# Fitting a nanobody to a charged helical surface

How can a binder cover hydrophobic side chains while accommodating the charges beside them? This site on an ANTAR domain-containing protein from Pseudonocardiaceae poses that problem: its helices mix phenylalanine and leucine with acidic and basic residues. All structures and binding outcomes here are computed predictions, not measurements.

Target sequence: MSEFEAELRNKVAEAERTLHEARQAGHDYEIHLHTARIRDLLDLATRHGIDTTGWIAAALLENSGTGC

Starting nanobody: EVQLVESGGGVVQPGGSLRLSCAASGFTPSDVVTYWYRQAAGIERELIAAILPDGFALYVDSVKGRFTISRDNSENTMYLQMNSLRAEDTGLYYCAREEGPGGEYPTGEPVLLSWGQGTLVTVSS

Predicted complex (target, then binder):
């Protein structure tokens, strides 16, 4: 649990940095790719019973909401 | 009808290499997450590597840089290449796949796994 959780968290953090770079550059394909990777890794962690709270800011994954 | 058969284990000296194979039947390895676990005597089975359907690989720190998980979809076979073997790598090695296709488990449930029978790796001088 602890070593695999650490590996998952590291990979999520790495994908988060890459997603941030893609957003700054406006690279839409890479934004979708890295968002999907993060979502897949978080889903896997959850299936292993890992609490992923606080691993990534929810706003980073997609739309910050409509504002309404 | 899911079957996983491990092979390739044996006796090797420290610093040596082995390649383990996991022959799969009853499922397509690229459709699910698949894993390698190991179990030393008196210790619970530990997850050491995973490969996602898209080929993305995960490794625990104790094997990172030494072990490589891979997959040959044309042969329905998964591999674990083990280099720079150490005495603490001795144990029974299992390949496993995620159970529960369809993803209908409640959130927070452990992943259900189908297991092979294991292949023994002994690292000793």
């Amino acid at each position: 649990m602890s070593e695999f959780e650490a590996e998952l968290r590291n990979k999520v953090a790495e994908a988060e940095r890459t997603l941030h770079e893609a957003r700054q550059a406006g690279h839409d394909y890479e934004i979708h790719l890295h968002t999907a990777r993060i979502r897949d890794l978080l889903d896997l962690a959850t299936r292993h019973g890992i609490d992923t709270t606080g691993w990534i800011a929810a706003a980073l994954l997609e739309n910050s909401g409509t504002g309404c | 009808e899911v079957q996983l058969v491990e092979s390739g284990g044996g006796v090797v000296q420290p610093g040596g290499s082995l390649r383990l194979s996991c022959a799969a039947s009853g499922f397509t390895p690229s459709d699910v997450v698949t894993y390698w676990y190991r179990q030393a005597a008196g210790i619970e089975r530990e997850l050491i590597a995973a490969i996602l359907p898209d080929g993305f690989a995960l490794y625990v720190d104790s094997v990172k840089g030494r072990f490589t998980i891979s997959r040959d979809n044309s042969e329905n076979t998964m591999y674990l290449q083990m280099n720079s073997l150490r005495a603490e790598d001795t144990g029974l090695y299992y390949c496993a796949r995620e159970e529960g296709p369809g993803g209908e488990y409640p959130t927070g449930e452990p992943v259900l796994l189908s297991w092979g029978q294991g292949t023994l790796v002994t690292v000793s001088s």

Numbering runs sequentially along each chain, not by an antibody scheme. CDR1, CDR2 and CDR3 are the nanobody's variable loops. Each mutant is made from, and compared with, the best design so far, and only improvements carry forward.

## Mutant 1

Consider Y35N, F56E and P110Y. Do they raise, lower or preserve binding?

They lower predicted binding sharply, leaving no reliable pose. Binder Tyr35 (CDR1) ordinarily hydrogen-bonds to target His48, while Phe56 (CDR2) lies against target Lys11, Arg37 and Leu41. Replacing both rings with smaller polar groups probably removes useful packing.

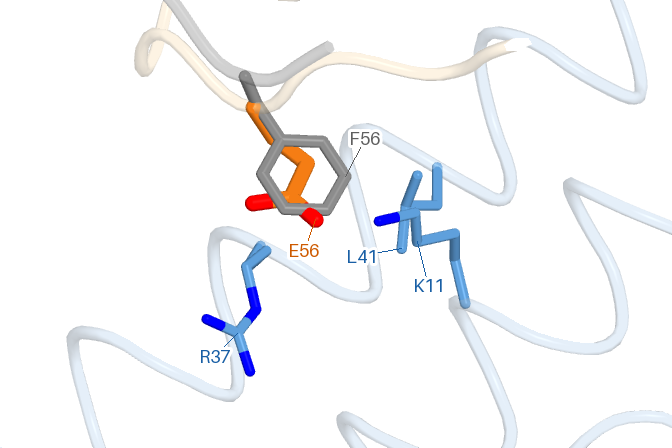
F56E near target Lys11, Arg37 and Leu41, with the old side chain gray, the new one orange and target residues blue. Dashes in these pictures mark polar contacts in a single prediction; the text goes by what most predictions agree on, which may be fewer bonds.

## Mutant 2

Do V33Q, A50L, L58N and E109Y weaken binding?

Yes, greatly in the prediction, and no convincing complex forms. Beforehand, binder Val33 meets target Leu44, and CDR2's Ala50 and Leu58 meet target Phe4. Polar amides at 33 and 58 may suit this hydrophobic patch poorly, and leucine at 50 may crowd it.

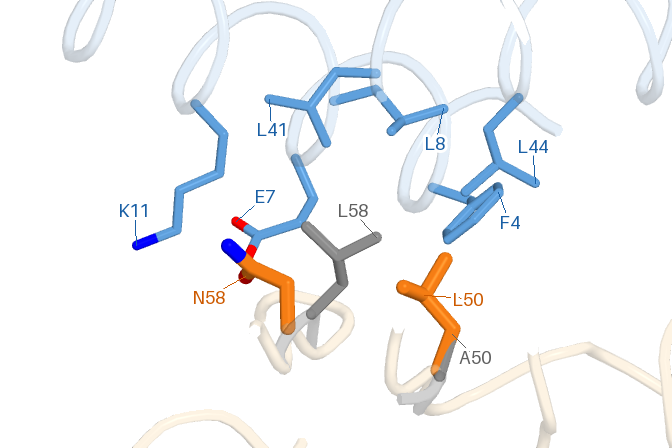
L58N and A50L laid onto the earlier pose, near target Phe4, Leu8 and Leu41.

## Mutant 3

Would you expect F56M, E98R and G108F to destabilise the complex?

Yes, it is predicted to be far less stable, with its geometry uncertain. Binder Glu98 (CDR3) normally forms a salt bridge with target Arg47, so arginine plausibly turns attraction into repulsion. Losing the binder's Phe56 ring and adding bulk near target Gly49 may contribute.

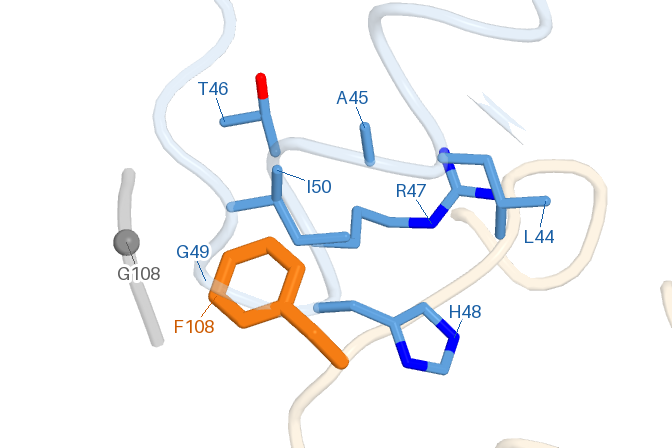
G108F laid onto the earlier pose, near target Arg47, His48 and Gly49.

## Mutant 4

What do A57T, G102P and P110L do to affinity?

They raise predicted affinity, and all three carry forward. In CDR3, Pro110 only grazes target Arg47, whereas its replacement, Leu110, rests against target His48. Binder Thr57 brushes target Glu7 and Lys11, and Pro102, without a lasting contact, may stiffen CDR3. The new packing could explain the gain, but no mutation is isolated.

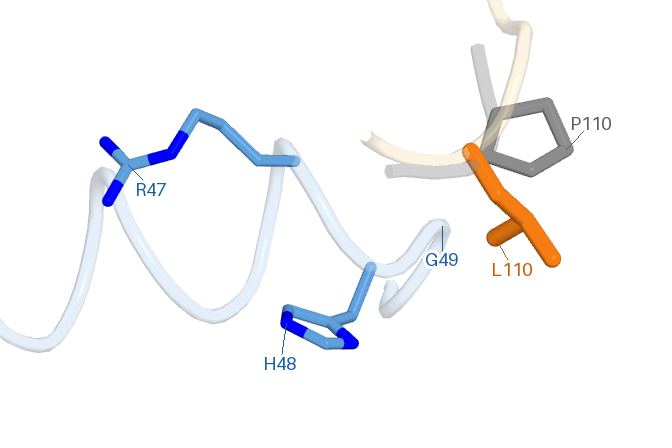
P110L beside target Arg47, His48 and Gly49.

## Mutant 5

Consider Y35T, L52Y, L58I and Y105V. Does binding rise, fall or hold?

Predicted binding falls steeply, and the nanobody cannot be placed reliably. Threonine is probably too short to reproduce binder Tyr35's hydrogen bond to target His48. The binder also gives up the Tyr105 ring that meets target Arg47, and Tyr52 may crowd target Asp40, Leu41 and Leu44.

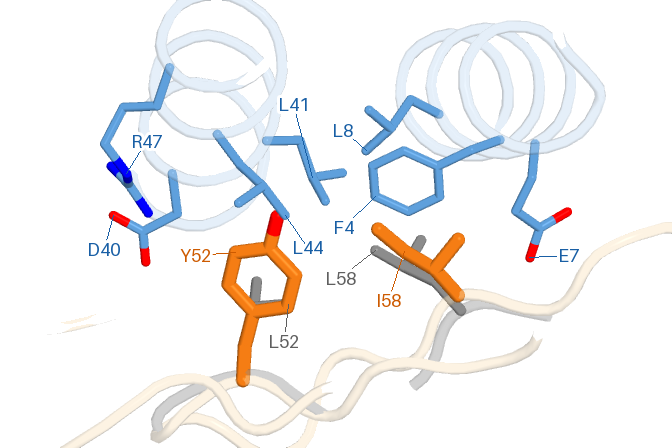
L58I and L52Y laid onto the earlier pose, near target Phe4, Asp40, Leu41 and Leu44.

## Mutant 6

Do L52S, T57N and Y105F weaken binding?

Yes, modelled binding is much weaker, with no dependable pose. CDR2's Leu52 and Thr57 only skim the target beforehand, and phenylalanine keeps a ring at binder position 105, so the contacts do not explain so large a loss.

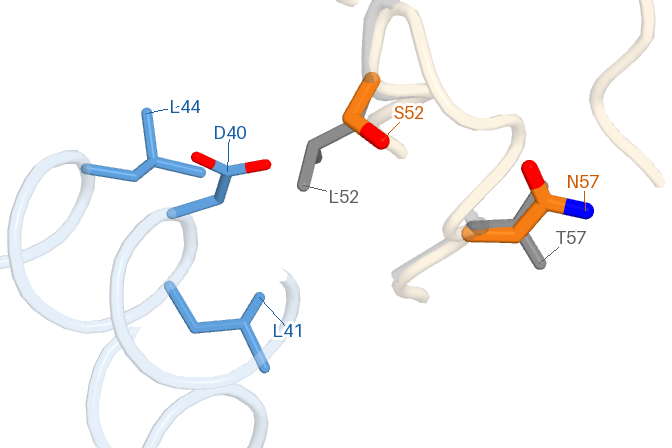
L52S and T57N laid onto the earlier pose, with target Asp40, Leu41 and Leu44.

## Mutant 7

Would you expect D54R, T57N and L58Y to destabilise the complex?

Yes, computed stability drops severely, and no clear arrangement emerges. Binder Asp54 (CDR2) normally pairs with target Arg37, which arginine would likely repel. Tyrosine may also be too large for binder Leu58's place among target Phe4, Leu8 and Leu41.

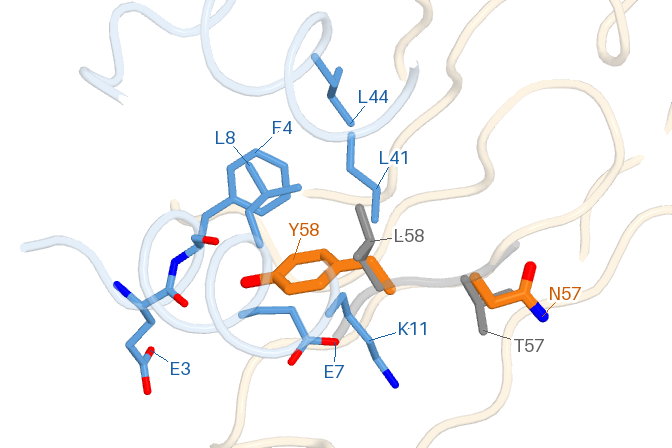
L58Y and T57N laid onto the earlier pose, near target Phe4, Glu7, Leu8 and Lys11.

## Mutant 8

What do T57Y, Y59R, E98D and V111W do to affinity?

They lower predicted affinity. Two backbone hydrogen bonds disappear, from binder position 59 to target Glu7 and from position 111 to target Arg47. Bulky Trp111 hardly reaches that arginine, perhaps because it displaces CDR3. Binder Asp98 retains the salt bridge.

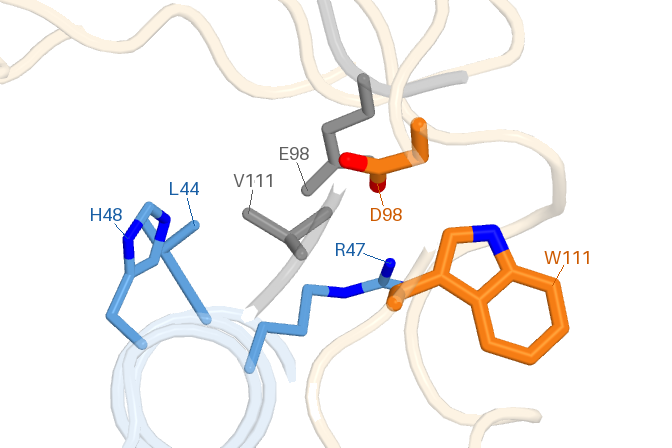
V111W and E98D with target Leu44, Arg47 and His48.

## Mutant 9

Consider D31N, E99K and V111A. Do they raise, lower or preserve binding?

They roughly preserve predicted binding and are not kept. Binder positions 31 and 99 make no persistent contact before or after. Ala111 loses valine's backbone bond to target Arg47 and its packing against Arg47 and His48. Binder Pro102 now leans on that arginine, possibly compensating.

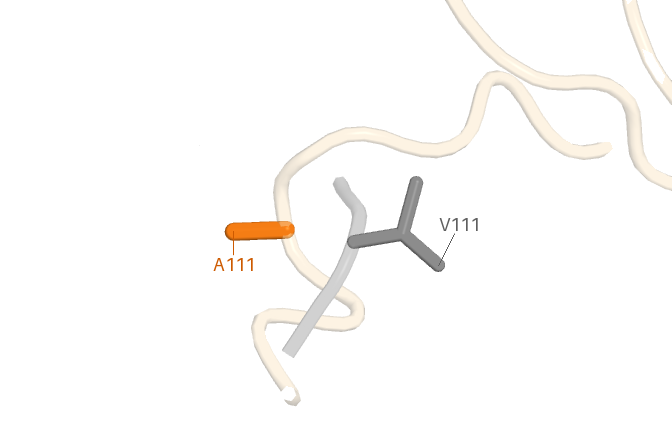
V111A with the old binder laid onto the new pose and no target residue close enough to draw.

## Mutant 10

Do D54Y, F56D and E98Y weaken binding?

Yes, binding is predicted to weaken. The new tyrosines lie against target Arg37 and Arg47 but cannot form the original salt bridges. Binder Asp56 takes over the pairing with Arg37, yet loses phenylalanine's contact with target Lys11. Extra packing apparently fails to repay these losses.

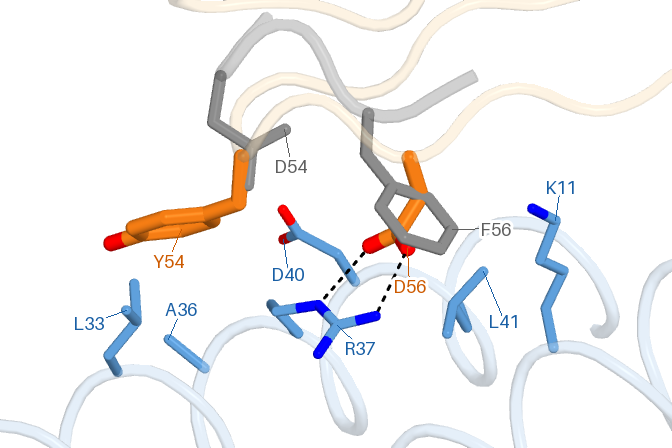
D54Y and F56D near target Lys11, Leu33, Arg37, Asp40 and Leu41.

## Mutant 11

Would you expect L58I, G100K and G103S to destabilise the complex?

No, it is predicted to be more stable, and all three carry forward. Binder Ile58 still meets target Phe4, Glu7 and Leu8 but releases Lys11 and Leu41. CDR3's Lys100 and Ser103 make no lasting contact. The contacts do not explain the gain, though replacing two glycines might restrain the loop.

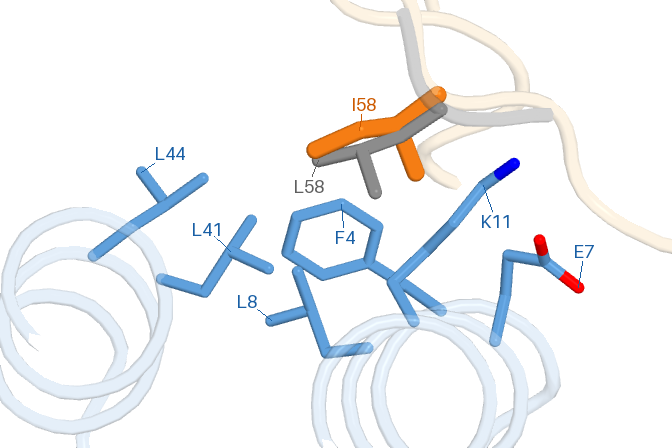
L58I among target Phe4, Glu7, Leu8, Lys11 and Leu41.

## Mutant 12

What do P102A, L110P and V111I do to affinity?

They reduce computed affinity. Binder Pro110 loses leucine's light contacts around target Arg47. Binder Ile111 still packs against target Arg47 and His48 but lacks the backbone hydrogen bond. Removing one proline and adding another may reshape CDR3.

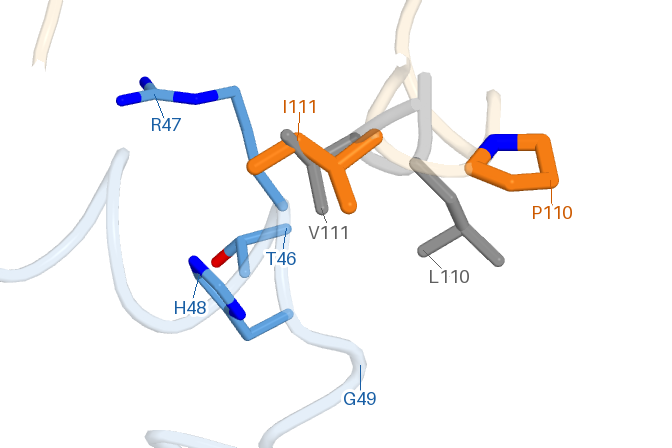
V111I and L110P beside target Thr46, Arg47, His48 and Gly49.

## Mutant 13

Consider T57A, E98D and L110F. Does binding rise, fall or hold?

Predicted binding falls a long way. Binder Asp98 keeps the salt bridge to target Arg47, but Phe110 finds no steady contact, and Val111 loses its backbone bond and packing with that arginine. The shorter acid or larger ring may shift CDR3, so conserving charge does not guarantee the same interface.

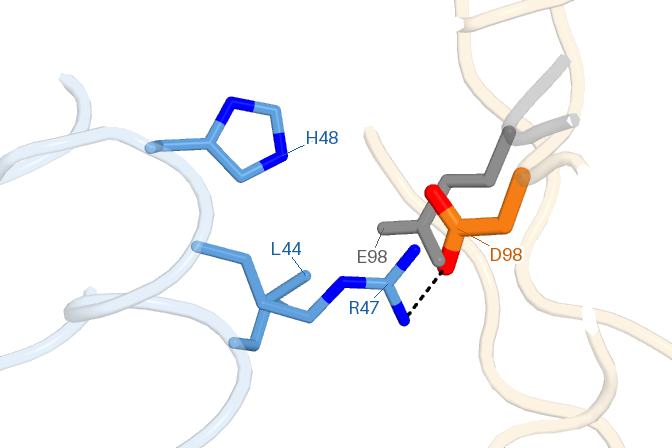
E98D near target Leu44, Arg47 and His48.

## Mutant 14

Do D54S, I58L, P102A and Y105G weaken binding?

Yes, modelled binding weakens. Binder Ser54 loses the salt bridge to target Arg37, and Gly105 has no side chain to lay against target Arg47. Binder Leu58 regains target Lys11 and Leu41, but its wider reach apparently cannot compensate.

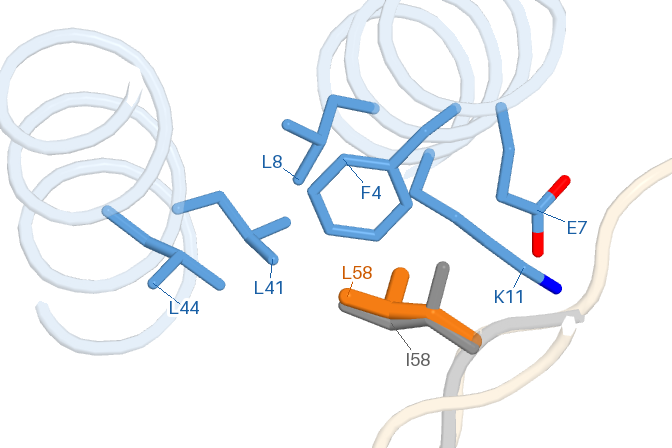
I58L among target Phe4, Glu7, Leu8, Lys11 and Leu41.

## Mutant 15

Would you expect V33Q, F56E and L110I to destabilise the complex?

Yes, a large loss of stability is predicted, without a trustworthy pose. As in mutant 1, glutamate replaces binder Phe56. Target Lys11 and Arg37 might seem to welcome an acid, but their hydrocarbon stems and neighbouring Leu41 probably favour a ring. The other mutations may share responsibility.

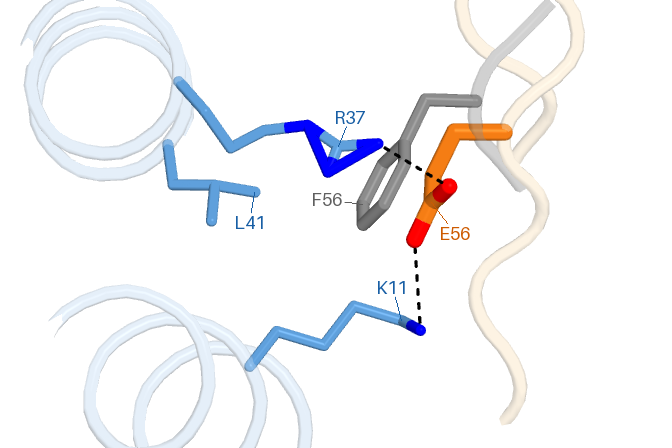
F56E near target Lys11, Arg37 and Leu41.

## Mutant 16

What do D54Q, Y105Q and E109Y do to affinity?

They lower expected affinity. Binder Gln54 replaces an awkward like-charge approach to target Asp40 with a hydrogen bond, but surrenders the salt bridge to target Arg37, which may be worth more. Binder Gln105 still lies against target Arg47, while Tyr109 loses glutamate's faint contact there.

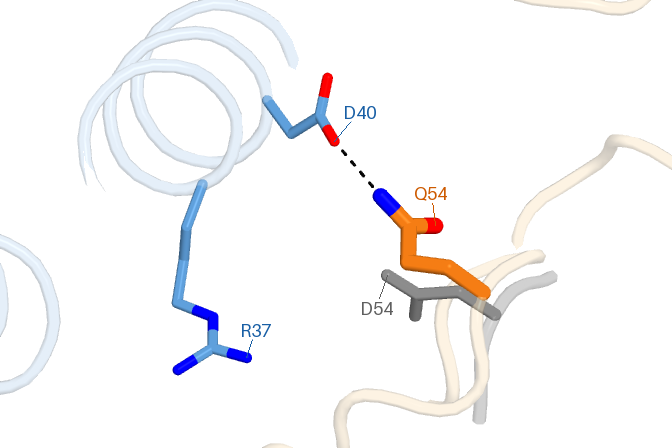
D54Q beside target Arg37 and Asp40.

## Mutant 17

Consider S30N, Y105F, P106R and V111A. Do they raise, lower or preserve binding?

They raise predicted binding, and all four are kept. Binder Phe105 meets target Arg47 without tyrosine's hydroxyl, and Glu98 gains packing there. Binder Ala111 releases target His48 but, unlike in mutant 9, retains the backbone bond to Arg47, suggesting that the surrounding loop matters. Binder Asn30 and Arg106 make no steady contact, and no single mutation can be credited.

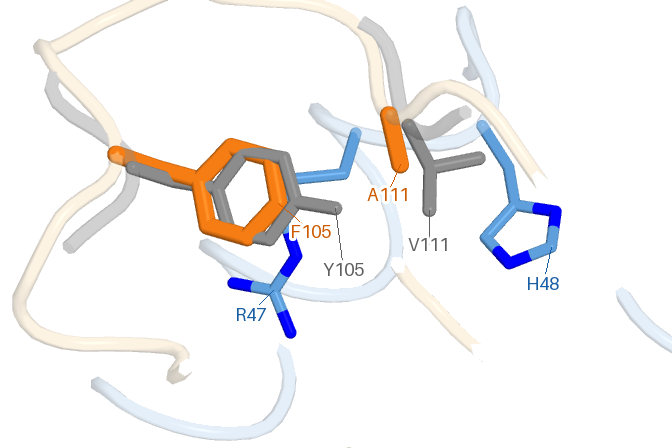
V111A and Y105F beside target Arg47 and His48.

## What this target wants from a binder

Mutant 17 is the best design overall, with far better predicted binding than the start. It carries S30N, A57T, L58I, G100K, G102P, G103S, Y105F, P106R, P110L and V111A.

Final sequence: EVQLVESGGGVVQPGGSLRLSCAASGFTPNDVVTYWYRQAAGIERELIAAILPDGFTIYVDSVKGRFTISRDNSENTMYLQMNSLRAEDTGLYYCAREEKPPSEFRTGELALLSWGQGTLVTVSS

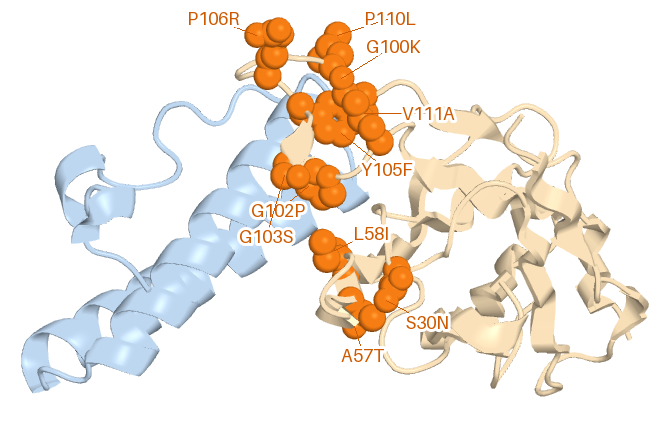
The final complex, with the target pale blue, the binder pale orange and side chains that differ from the start as orange spheres.

Because the mutations come in groups, preferences at single positions are inferences. The predictions favour acids facing both target arginines: binder Asp54 for Arg37 and Glu98 for Arg47. Around Arg47, they also favour a ring at binder position 105, alanine or valine at 111 with its backbone placed to hydrogen-bond, and Pro102 and Leu110 in the same loop.

For the hydrophobic surface, they favour binder Phe56 against target Leu41 and an aliphatic residue at 58, isoleucine in the best design, against target Phe4. The binder's framework residues Leu47 and Val60 also cover Phe4. Binder Tyr35 hydrogen-bonds to target His48, while framework Ser62 and Lys64 engage target Glu3 and Glu7, respectively.

The predictions argue against removing or reversing either acid, shortening Glu98, replacing the rings at 35 and 56, or putting large aromatics at 58, 110 and 111.